Interviewer: The target is a general stress protein from Bacillaceae: MKQIHSIEEFNSILEEKSPAFLLKHSTTCPVSQAAYEEYESFTSSNSSVPAYFLTVQDARPVSNHVAEEYHIKHESPQAILFLNKDVVWHASHWKITEDSLAKAVSENS

The starting nanobody, numbered sequentially along its chain, is: QLQLVESGGGLVQAGGSMRLSCAASRNIDIAAMGWHRQAPGKQRELVAKISRRIIFYADSVKGRFTISRDNTKNTVYLQMNSLKVEDTAVYYCAALEATTLEEYWGQGTQVTVSS

The predicted pose of the binder on its target:
Amino acid sequence: MKQIHSIEEFNSILEEKSPAFLLKHSTTCPVSQAAYEEYESFTSSNSSVPAYFLTVQDARPVSNHVAEEYHIKHESPQAILFLNKDVVWHASHWKITEDSLAKAVSENS
Amino acid sequence: QLQLVESGGGLVQAGGSMRLSCAASRNIDIAAMGWHRQAPGKQRELVAKISRRIIFYADSVKGRFTISRDNTKNTVYLQMNSLKVEDTAVYYCAALEATTLEEYWGQGTQVTVSS
Repeated sequence: MKQIHSIEEFNSILEEKSPAFLLKHSTTCPVSQAAYEEYESFTSSNSSVPAYFLTVQDARPVSNHVAEEYHIKHESPQAILFLNKDVVWHASHWKITEDSLAKAVSENS
Repeated sequence: QLQLVESGGGLVQAGGSMRLSCAASRNIDIAAMGWHRQAPGKQRELVAKISRRIIFYADSVKGRFTISRDNTKNTVYLQMNSLKVEDTAVYYCAALEATTLEEYWGQGTQVTVSS
């Protein structure tokens, strides 16, 4: 999985990849660290959907852009699945698990 | 409906040990189970989580607490060693159901660590 830092990177991903995952991660939050470990485990075992992440501390403008553009309440941690430049699934906090990520792919592919 | 029943809380001296249990009232497919705690005047925080392949611990409890799961009984345990006064809190068991992703929470059990 790959870290992104800018709105330009985010926009390029949506132009070139469908479907794609994005994780909003907070490096100071235990719930977010738990979610990051689930996301890393899932994406290392399941490479069919390109997976990206940002840290809110590094990339707050990107985090805000995603929330505003797609009308999703910002939360951290938050996992989002995009398909054809649209949000088709998202989950937050401790609901981010390998199971929920796998279910998101199976139900929205 | 699904109920989570916690047990094992109480009063313990600093440096001591305690084991919490949490049992689901029905045998369901569980994506994750875990323990959260809430100290007086503080927000509830994740302490430990066990999913199918991932075990997570908050930094404040690593090396002292161990989470384990008995899938045959849909039960999760929290073994707490080297307890500190700052571990005093209400401990809540939680489970995430794999099919629906619904959250279930226990009513909480008090753990009090005296100096």

Designer: All structures and binding effects here are computed predictions, not measurements.

Interviewer: The backbone of the binder's Thr99, in CDR3, hydrogen-bonds to target Lys103. Would serine in place of Thr99 tighten or loosen the grip?

Designer: Neither, by prediction, so threonine stays. Serine makes the same backbone bond, which suggests that threonine's methyl group adds little.

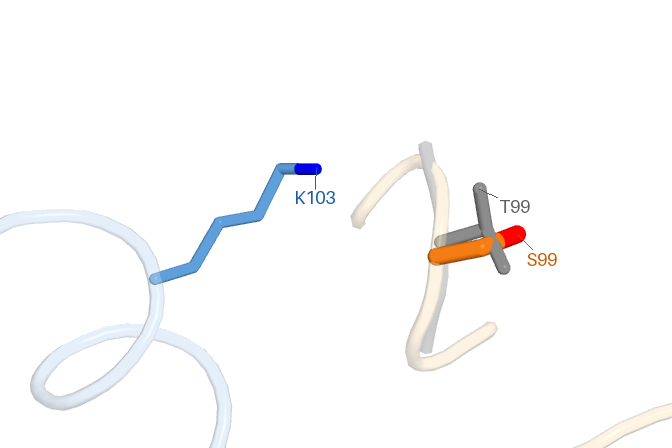
Serine in place of Thr99 near target Lys103, with the old side chain gray, the new one orange and the target's residues blue. The close-ups each come from a single predicted structure, whose polar contacts are dashed; only those that persist from model to model count as bonds in the text.

Interviewer: Ser51, in CDR2, hydrogen-bonds to target Glu38. Would a variant with arginine in place of Ser51 outcompete the starting design?

Designer: No, it is predicted to lose badly, and no reliable bound arrangement emerges. Arginine's charge suits a glutamate, but there is probably too little room for so long a side chain.

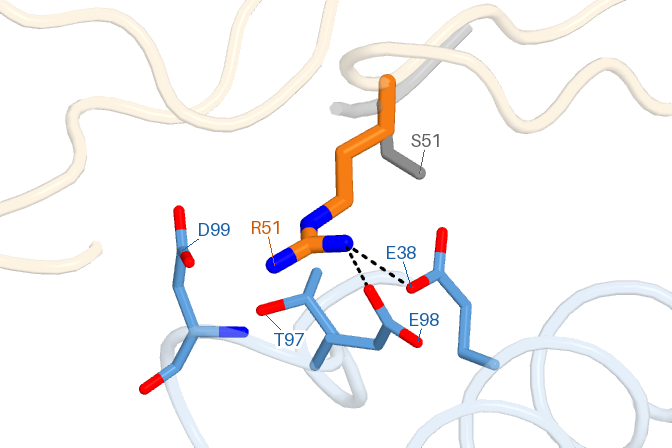
Arginine in place of Ser51, with target Glu38, Thr97, Glu98 and Asp99.

Interviewer: Phe56, in CDR2, rests on the target's helical Pro30, Gln33 and Ala34. With glutamate in place of Phe56, is binding tightened or loosened?

Designer: Greatly loosened in the prediction, with no convincing placement on the target. A charged carboxylate is presumably a poor substitute for a ring covering proline and alanine.

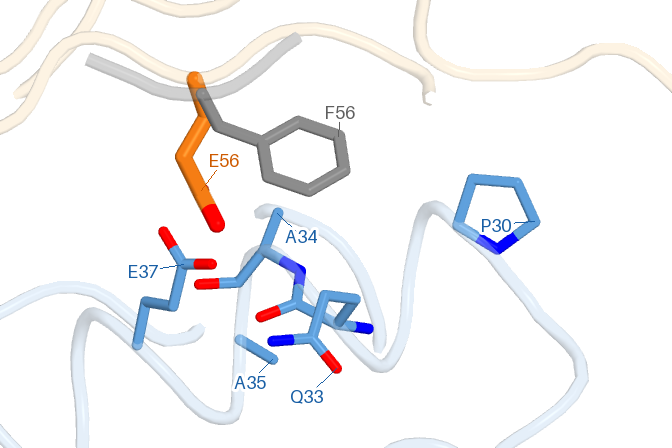
Glutamate in place of Phe56, with target Pro30, Gln33, Ala34 and Glu37.

Interviewer: On that same patch, would tyrosine in place of Phe56 tighten or loosen the grip?

Designer: Loosen it, as modelled, so phenylalanine stays. Tyrosine keeps the packing and adds a hydrogen bond to the backbone of target Pro30. That bond may not repay the cost of taking the hydroxyl out of water.

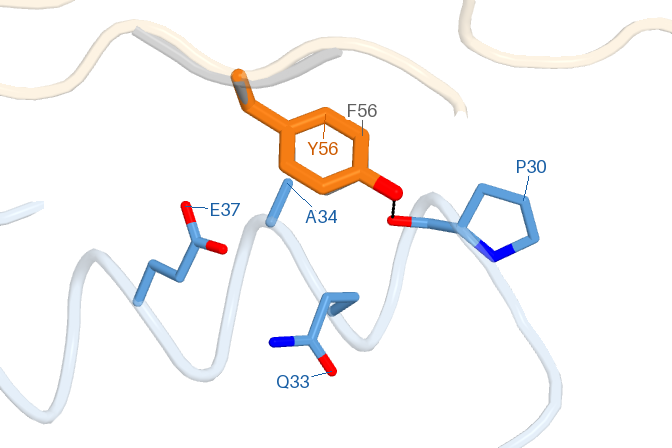
Tyrosine in place of Phe56, with target Pro30, Gln33, Ala34 and Glu37.

Interviewer: Ala31, in CDR1, lies against target Asp99. Would a variant with tyrosine in place of Ala31 outcompete the starting design?

Designer: Yes, it is expected to, and it becomes the best design so far. Tyr31 itself makes no lasting target contact, but CDR3 shifts. Its Ala98 meets target Asp99 and Ser100, its Leu101 moves from target Ser100 to Lys95, and its Thr99 loses the backbone bond. The benefit may therefore be indirect.

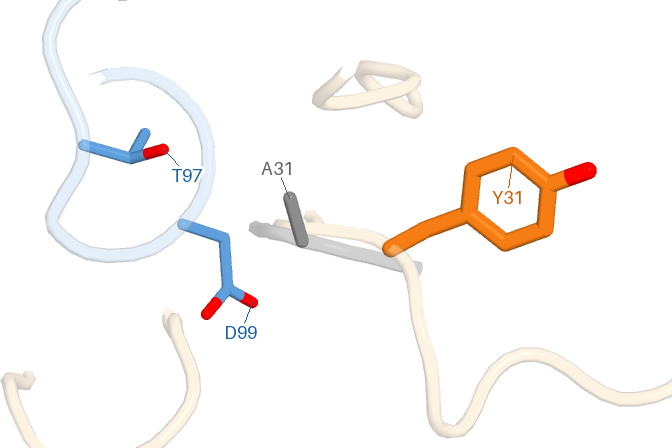
Tyrosine in place of Ala31, with target Thr97 and Asp99.

Interviewer: Ala95, in CDR3, only grazes target Trp94. With proline in place of Ala95, is binding tightened or loosened?

Designer: Sharply loosened, the prediction says, and no dependable complex forms. Proline restricts the backbone and removes an amide hydrogen, which could distort the base of CDR3.

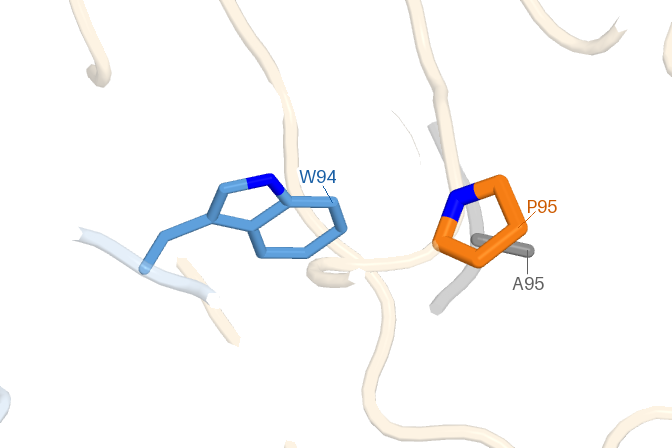
Proline in place of Ala95, laid onto the earlier design's pose beside target Trp94.

Interviewer: Ile54, in CDR2, now sits against target Glu37 and Glu38. Would arginine in place of Ile54 tighten or loosen the grip?

Designer: Loosen it, by prediction. Arginine touches target Glu38 and Glu98 and hydrogen-bonds to target Ser41, while the binder's Arg53 loses its own bond to that serine. Despite the acidic surroundings, the adjacent arginines may compete.

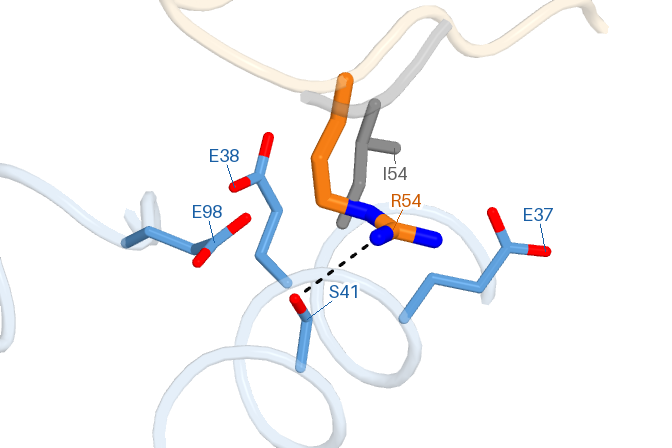
Arginine in place of Ile54, with target Glu37, Glu38, Ser41 and Glu98.

Interviewer: Back at the serine bonded to target Glu38, would a variant with lysine in place of Ser51 outcompete the best design so far?

Designer: No, it is expected to lose heavily, with no trustworthy binding mode. Both long, positive side chains fare poorly, which points to a site needing something small.

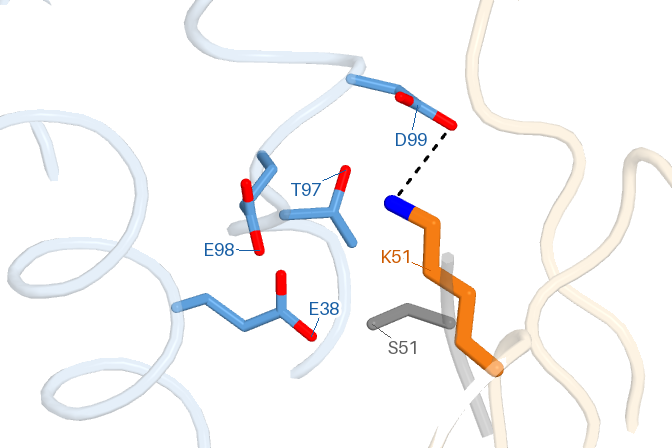
Lysine in place of Ser51, with target Glu38, Thr97, Glu98 and Asp99.

Interviewer: Gly34, in CDR1, hardly reaches target Trp94. With isoleucine in place of Gly34, is binding tightened or loosened?

Designer: Seemingly neither, as computed, so glycine stays. Isoleucine lies against the tryptophan, and the binder's Lys49 and Leu101 gain hydrogen bonds to the target. The contacts don't explain why no benefit follows.

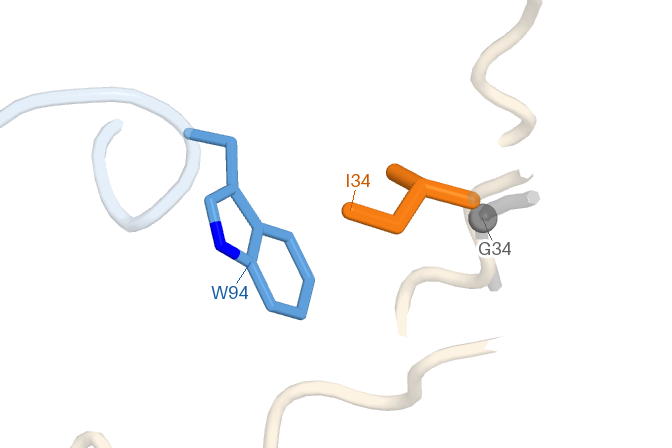
Isoleucine in place of Gly34, with target Trp94.

Interviewer: Leu101, in CDR3, nestles against target Ala91 and Lys95. Would valine in place of Leu101 tighten or loosen the grip?

Designer: Loosen it considerably, in the prediction. Valine keeps only target Lys95, and the binder's Ala98 and Arg53 each lose a contact. Though hydrophobic, valine is probably too short to span this patch.

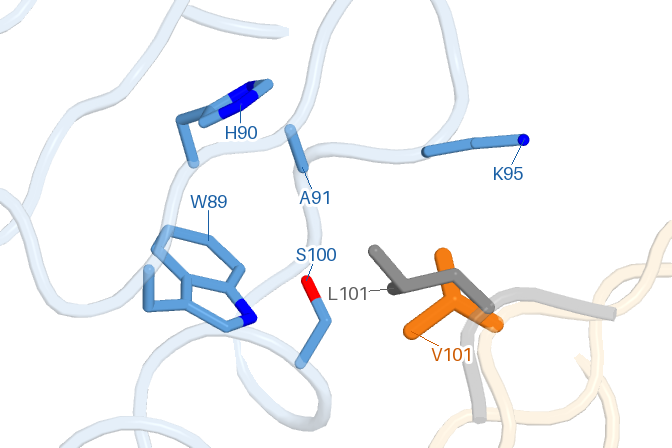
Valine in place of Leu101, with target Trp89, Ala91, Lys95 and Ser100.

Interviewer: The binder's Thr99 now leans on target Lys103. Would a variant with arginine in place of Thr99 outcompete the best design so far?

Designer: Yes, it is predicted to, and Arg99 is carried forward with Tyr31. Arginine lies along target Lys103 and reaches Glu107, a helical turn away. A larger side chain may cover this helix better, though whether its charge matters is uncertain.

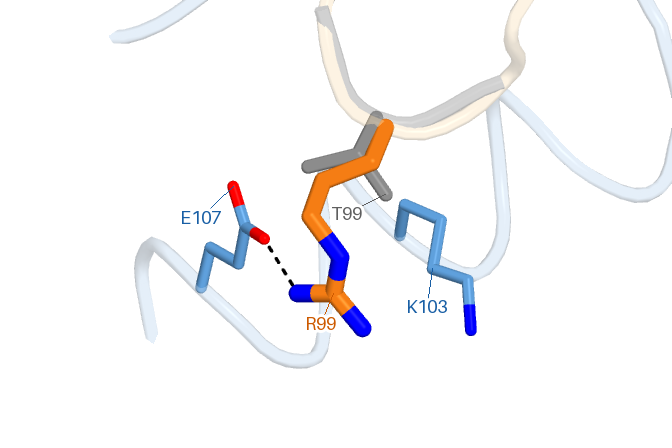
Arginine in place of Thr99, with target Lys103 and Glu107.

Interviewer: The binder's Leu101 now contacts target Trp89, Ala91 and Lys95. With glutamine in place of Leu101, is binding tightened or loosened?

Designer: Much loosened, as modelled. Glutamine only skims those residues, and the binder's Arg99 loses target Glu107. A polar amide seems ill suited to this largely nonpolar surface.

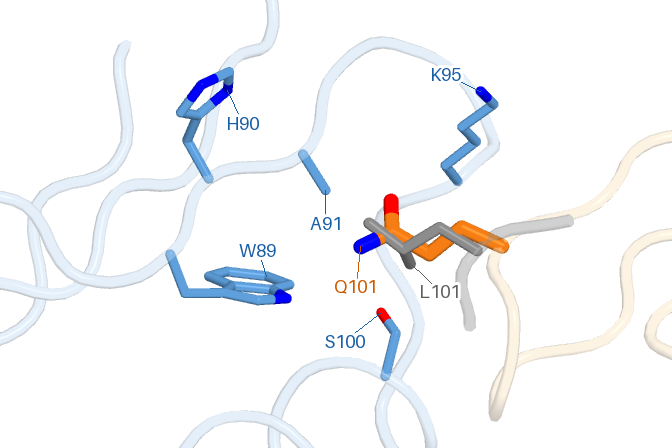
Glutamine in place of Leu101, with target Trp89, His90, Ala91 and Lys95.

Interviewer: With Arg99 present and leucine covering that same surface, would valine in place of Leu101 tighten or loosen the grip?

Designer: Loosen it, again by a wide predicted margin. Valine touches target Lys95 but misses Trp89 and Ala91. Leucine stays, apparently supplying both reach and hydrophobicity.

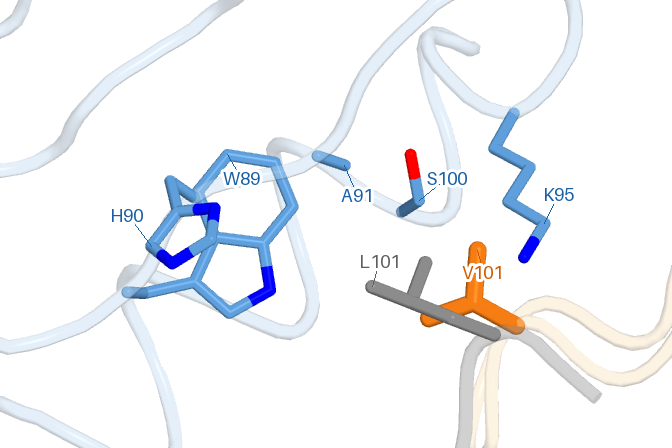
Valine in place of Leu101, with target Trp89, His90, Ala91 and Lys95.

Interviewer: Arg53, in CDR2, hydrogen-bonds to target Ser41 and Ser45 and forms a salt bridge with target Glu98. Would a variant with histidine in place of Arg53 outcompete the best design so far?

Designer: Plausibly not; they are predicted to be evenly matched, so arginine stays. Histidine rests against target Glu98 and hydrogen-bonds to it, which may make up for the lost interactions.

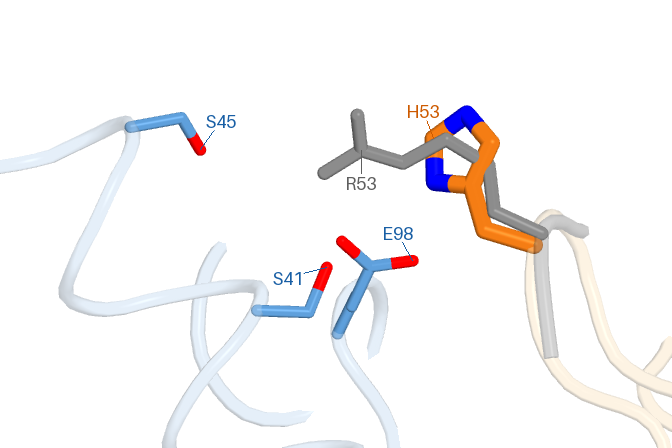
Histidine in place of Arg53, with target Ser41, Ser45 and Glu98.

Interviewer: Ala58, in CDR2, just brushes target Pro30. With glutamine in place of Ala58, is binding tightened or loosened?

Designer: Neither, by the look of the prediction, and alanine stays. Glutamine finds no stable partner on the target and probably points into solvent.

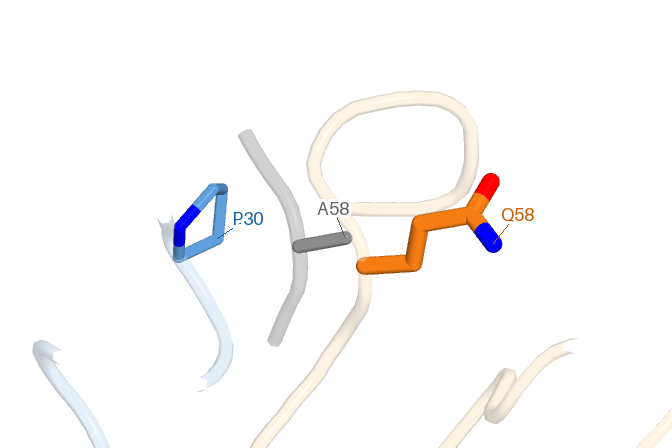
Glutamine in place of Ala58, with target Pro30.

Interviewer: Returning to the arginine that engages target Ser41, Ser45 and Glu98, would tyrosine in place of Arg53 tighten or loosen the grip?

Designer: Loosen it, as computed. Tyrosine merely lies against target Glu98, and the binder's Ile54 loses target Glu37. Arginine and histidine both make a polar bond to target Glu98, so that may be what this position needs.

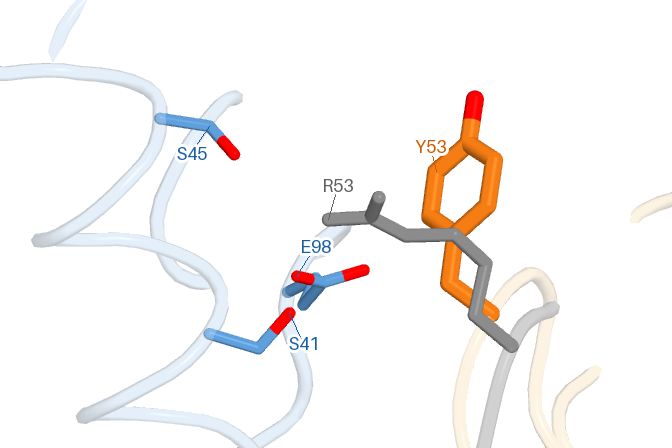
Tyrosine in place of Arg53, with target Ser41, Ser45 and Glu98.

Interviewer: Glu103, in CDR3, hydrogen-bonds to target Trp94 and presses against it and target Lys95. Would a variant with aspartate in place of Glu103 outcompete the best design so far?

Designer: Yes, it is expected to, and Asp103 is kept. It makes the same contacts with a shorter side chain. The binder's Arg52, Ile54 and Ala58 gain packing against target Asp99, Glu98 and Pro30 respectively, while its Lys49 loses a salt bridge to target Glu38 and its Ile54 leaves target Glu37. The shorter acid may let the binder settle more snugly.

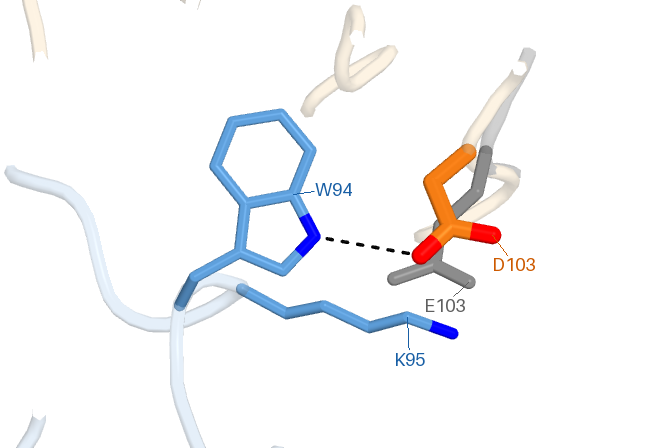
Aspartate in place of Glu103, with target Trp94 and Lys95.

Interviewer: The binder's Arg99 stretches across target Lys103 and Glu107. With tyrosine in place of Arg99, is binding tightened or loosened?

Designer: Seemingly neither, in the prediction, so arginine stays. Tyrosine touches only target Lys103, suggesting that bulk against that residue matters more than positive charge or reaching Glu107.

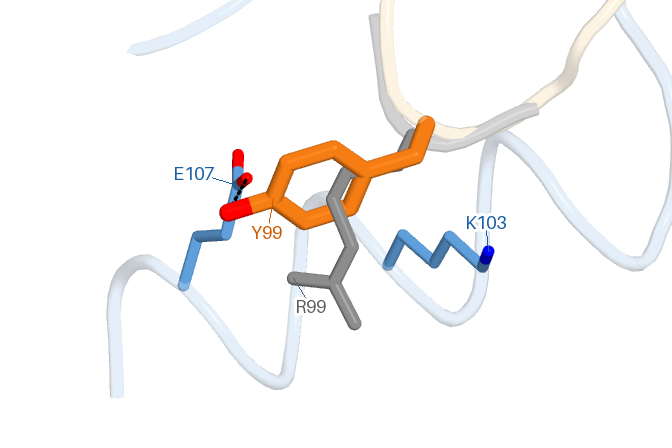
Tyrosine in place of Arg99, with target Lys103 and Glu107.

Interviewer: Lys49, in CDR2, lies along target Trp94 and hydrogen-bonds to the target backbone at Trp94 and Ile96. Would tyrosine in place of Lys49 tighten or loosen the grip?

Designer: Loosen it, as modelled. Tyrosine contacts target Ala34 and Trp94 and hydrogen-bonds to target Glu38, but the backbone bonds disappear, and the binder's Arg53 loses its bond to target Ser45. Lysine's flexible chain and ammonium tip probably suit the loop's carbonyls better.

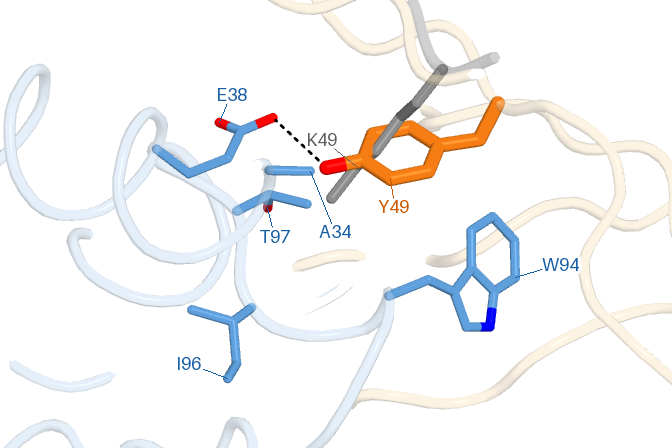
Tyrosine in place of Lys49, with target Ala34, Glu38, Trp94 and Ile96.

Interviewer: Which design is best overall?

Designer: The one with tyrosine in place of Ala31, arginine in place of Thr99 and aspartate in place of Glu103. It is predicted to bind far better than the start, with a confidently modelled interface. Its sequence is: QLQLVESGGGLVQAGGSMRLSCAASRNIDIYAMGWHRQAPGKQRELVAKISRRIIFYADSVKGRFTISRDNTKNTVYLQMNSLKVEDTAVYYCAALEARTLEDYWGQGTQVTVSS

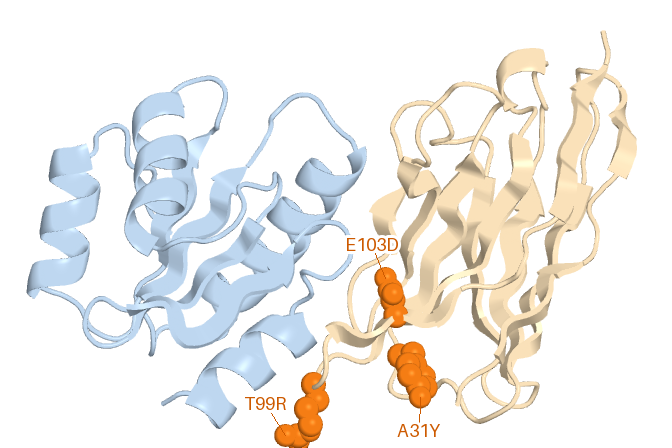
The final complex, with the target pale blue, the binder pale orange and the side chains that differ from the start as orange spheres.

Interviewer: What does this target want from a binder?

Designer: The predictions favor surrounding target Trp94, here with the binder's His36, Lys49, Ala94, Leu96, Asp103 and Trp105. Lysine at 49 bonds to the target loop's backbone, and the shorter acid is preferred at 103. They also favor nonpolar cover nearby: Phe56 over target Pro30 and Ala34, and Leu101 across target Trp89, Ala91 and Lys95.

Facing the acidic residues, they favor a small hydrogen-bonding serine at binder position 51 for target Glu38, and arginine or histidine at 53 for target Glu98. A large side chain at 99 suits target Lys103, and tyrosine at 31 seems to help indirectly.

On the binder, the predictions argue against long positive residues at 51, arginine at 54, proline at 95, shorter or polar residues at 101, added polarity at 56, and tyrosine at 49 or 53. An opposite charge or an extra hydrogen bond is not enough by itself to improve predicted binding.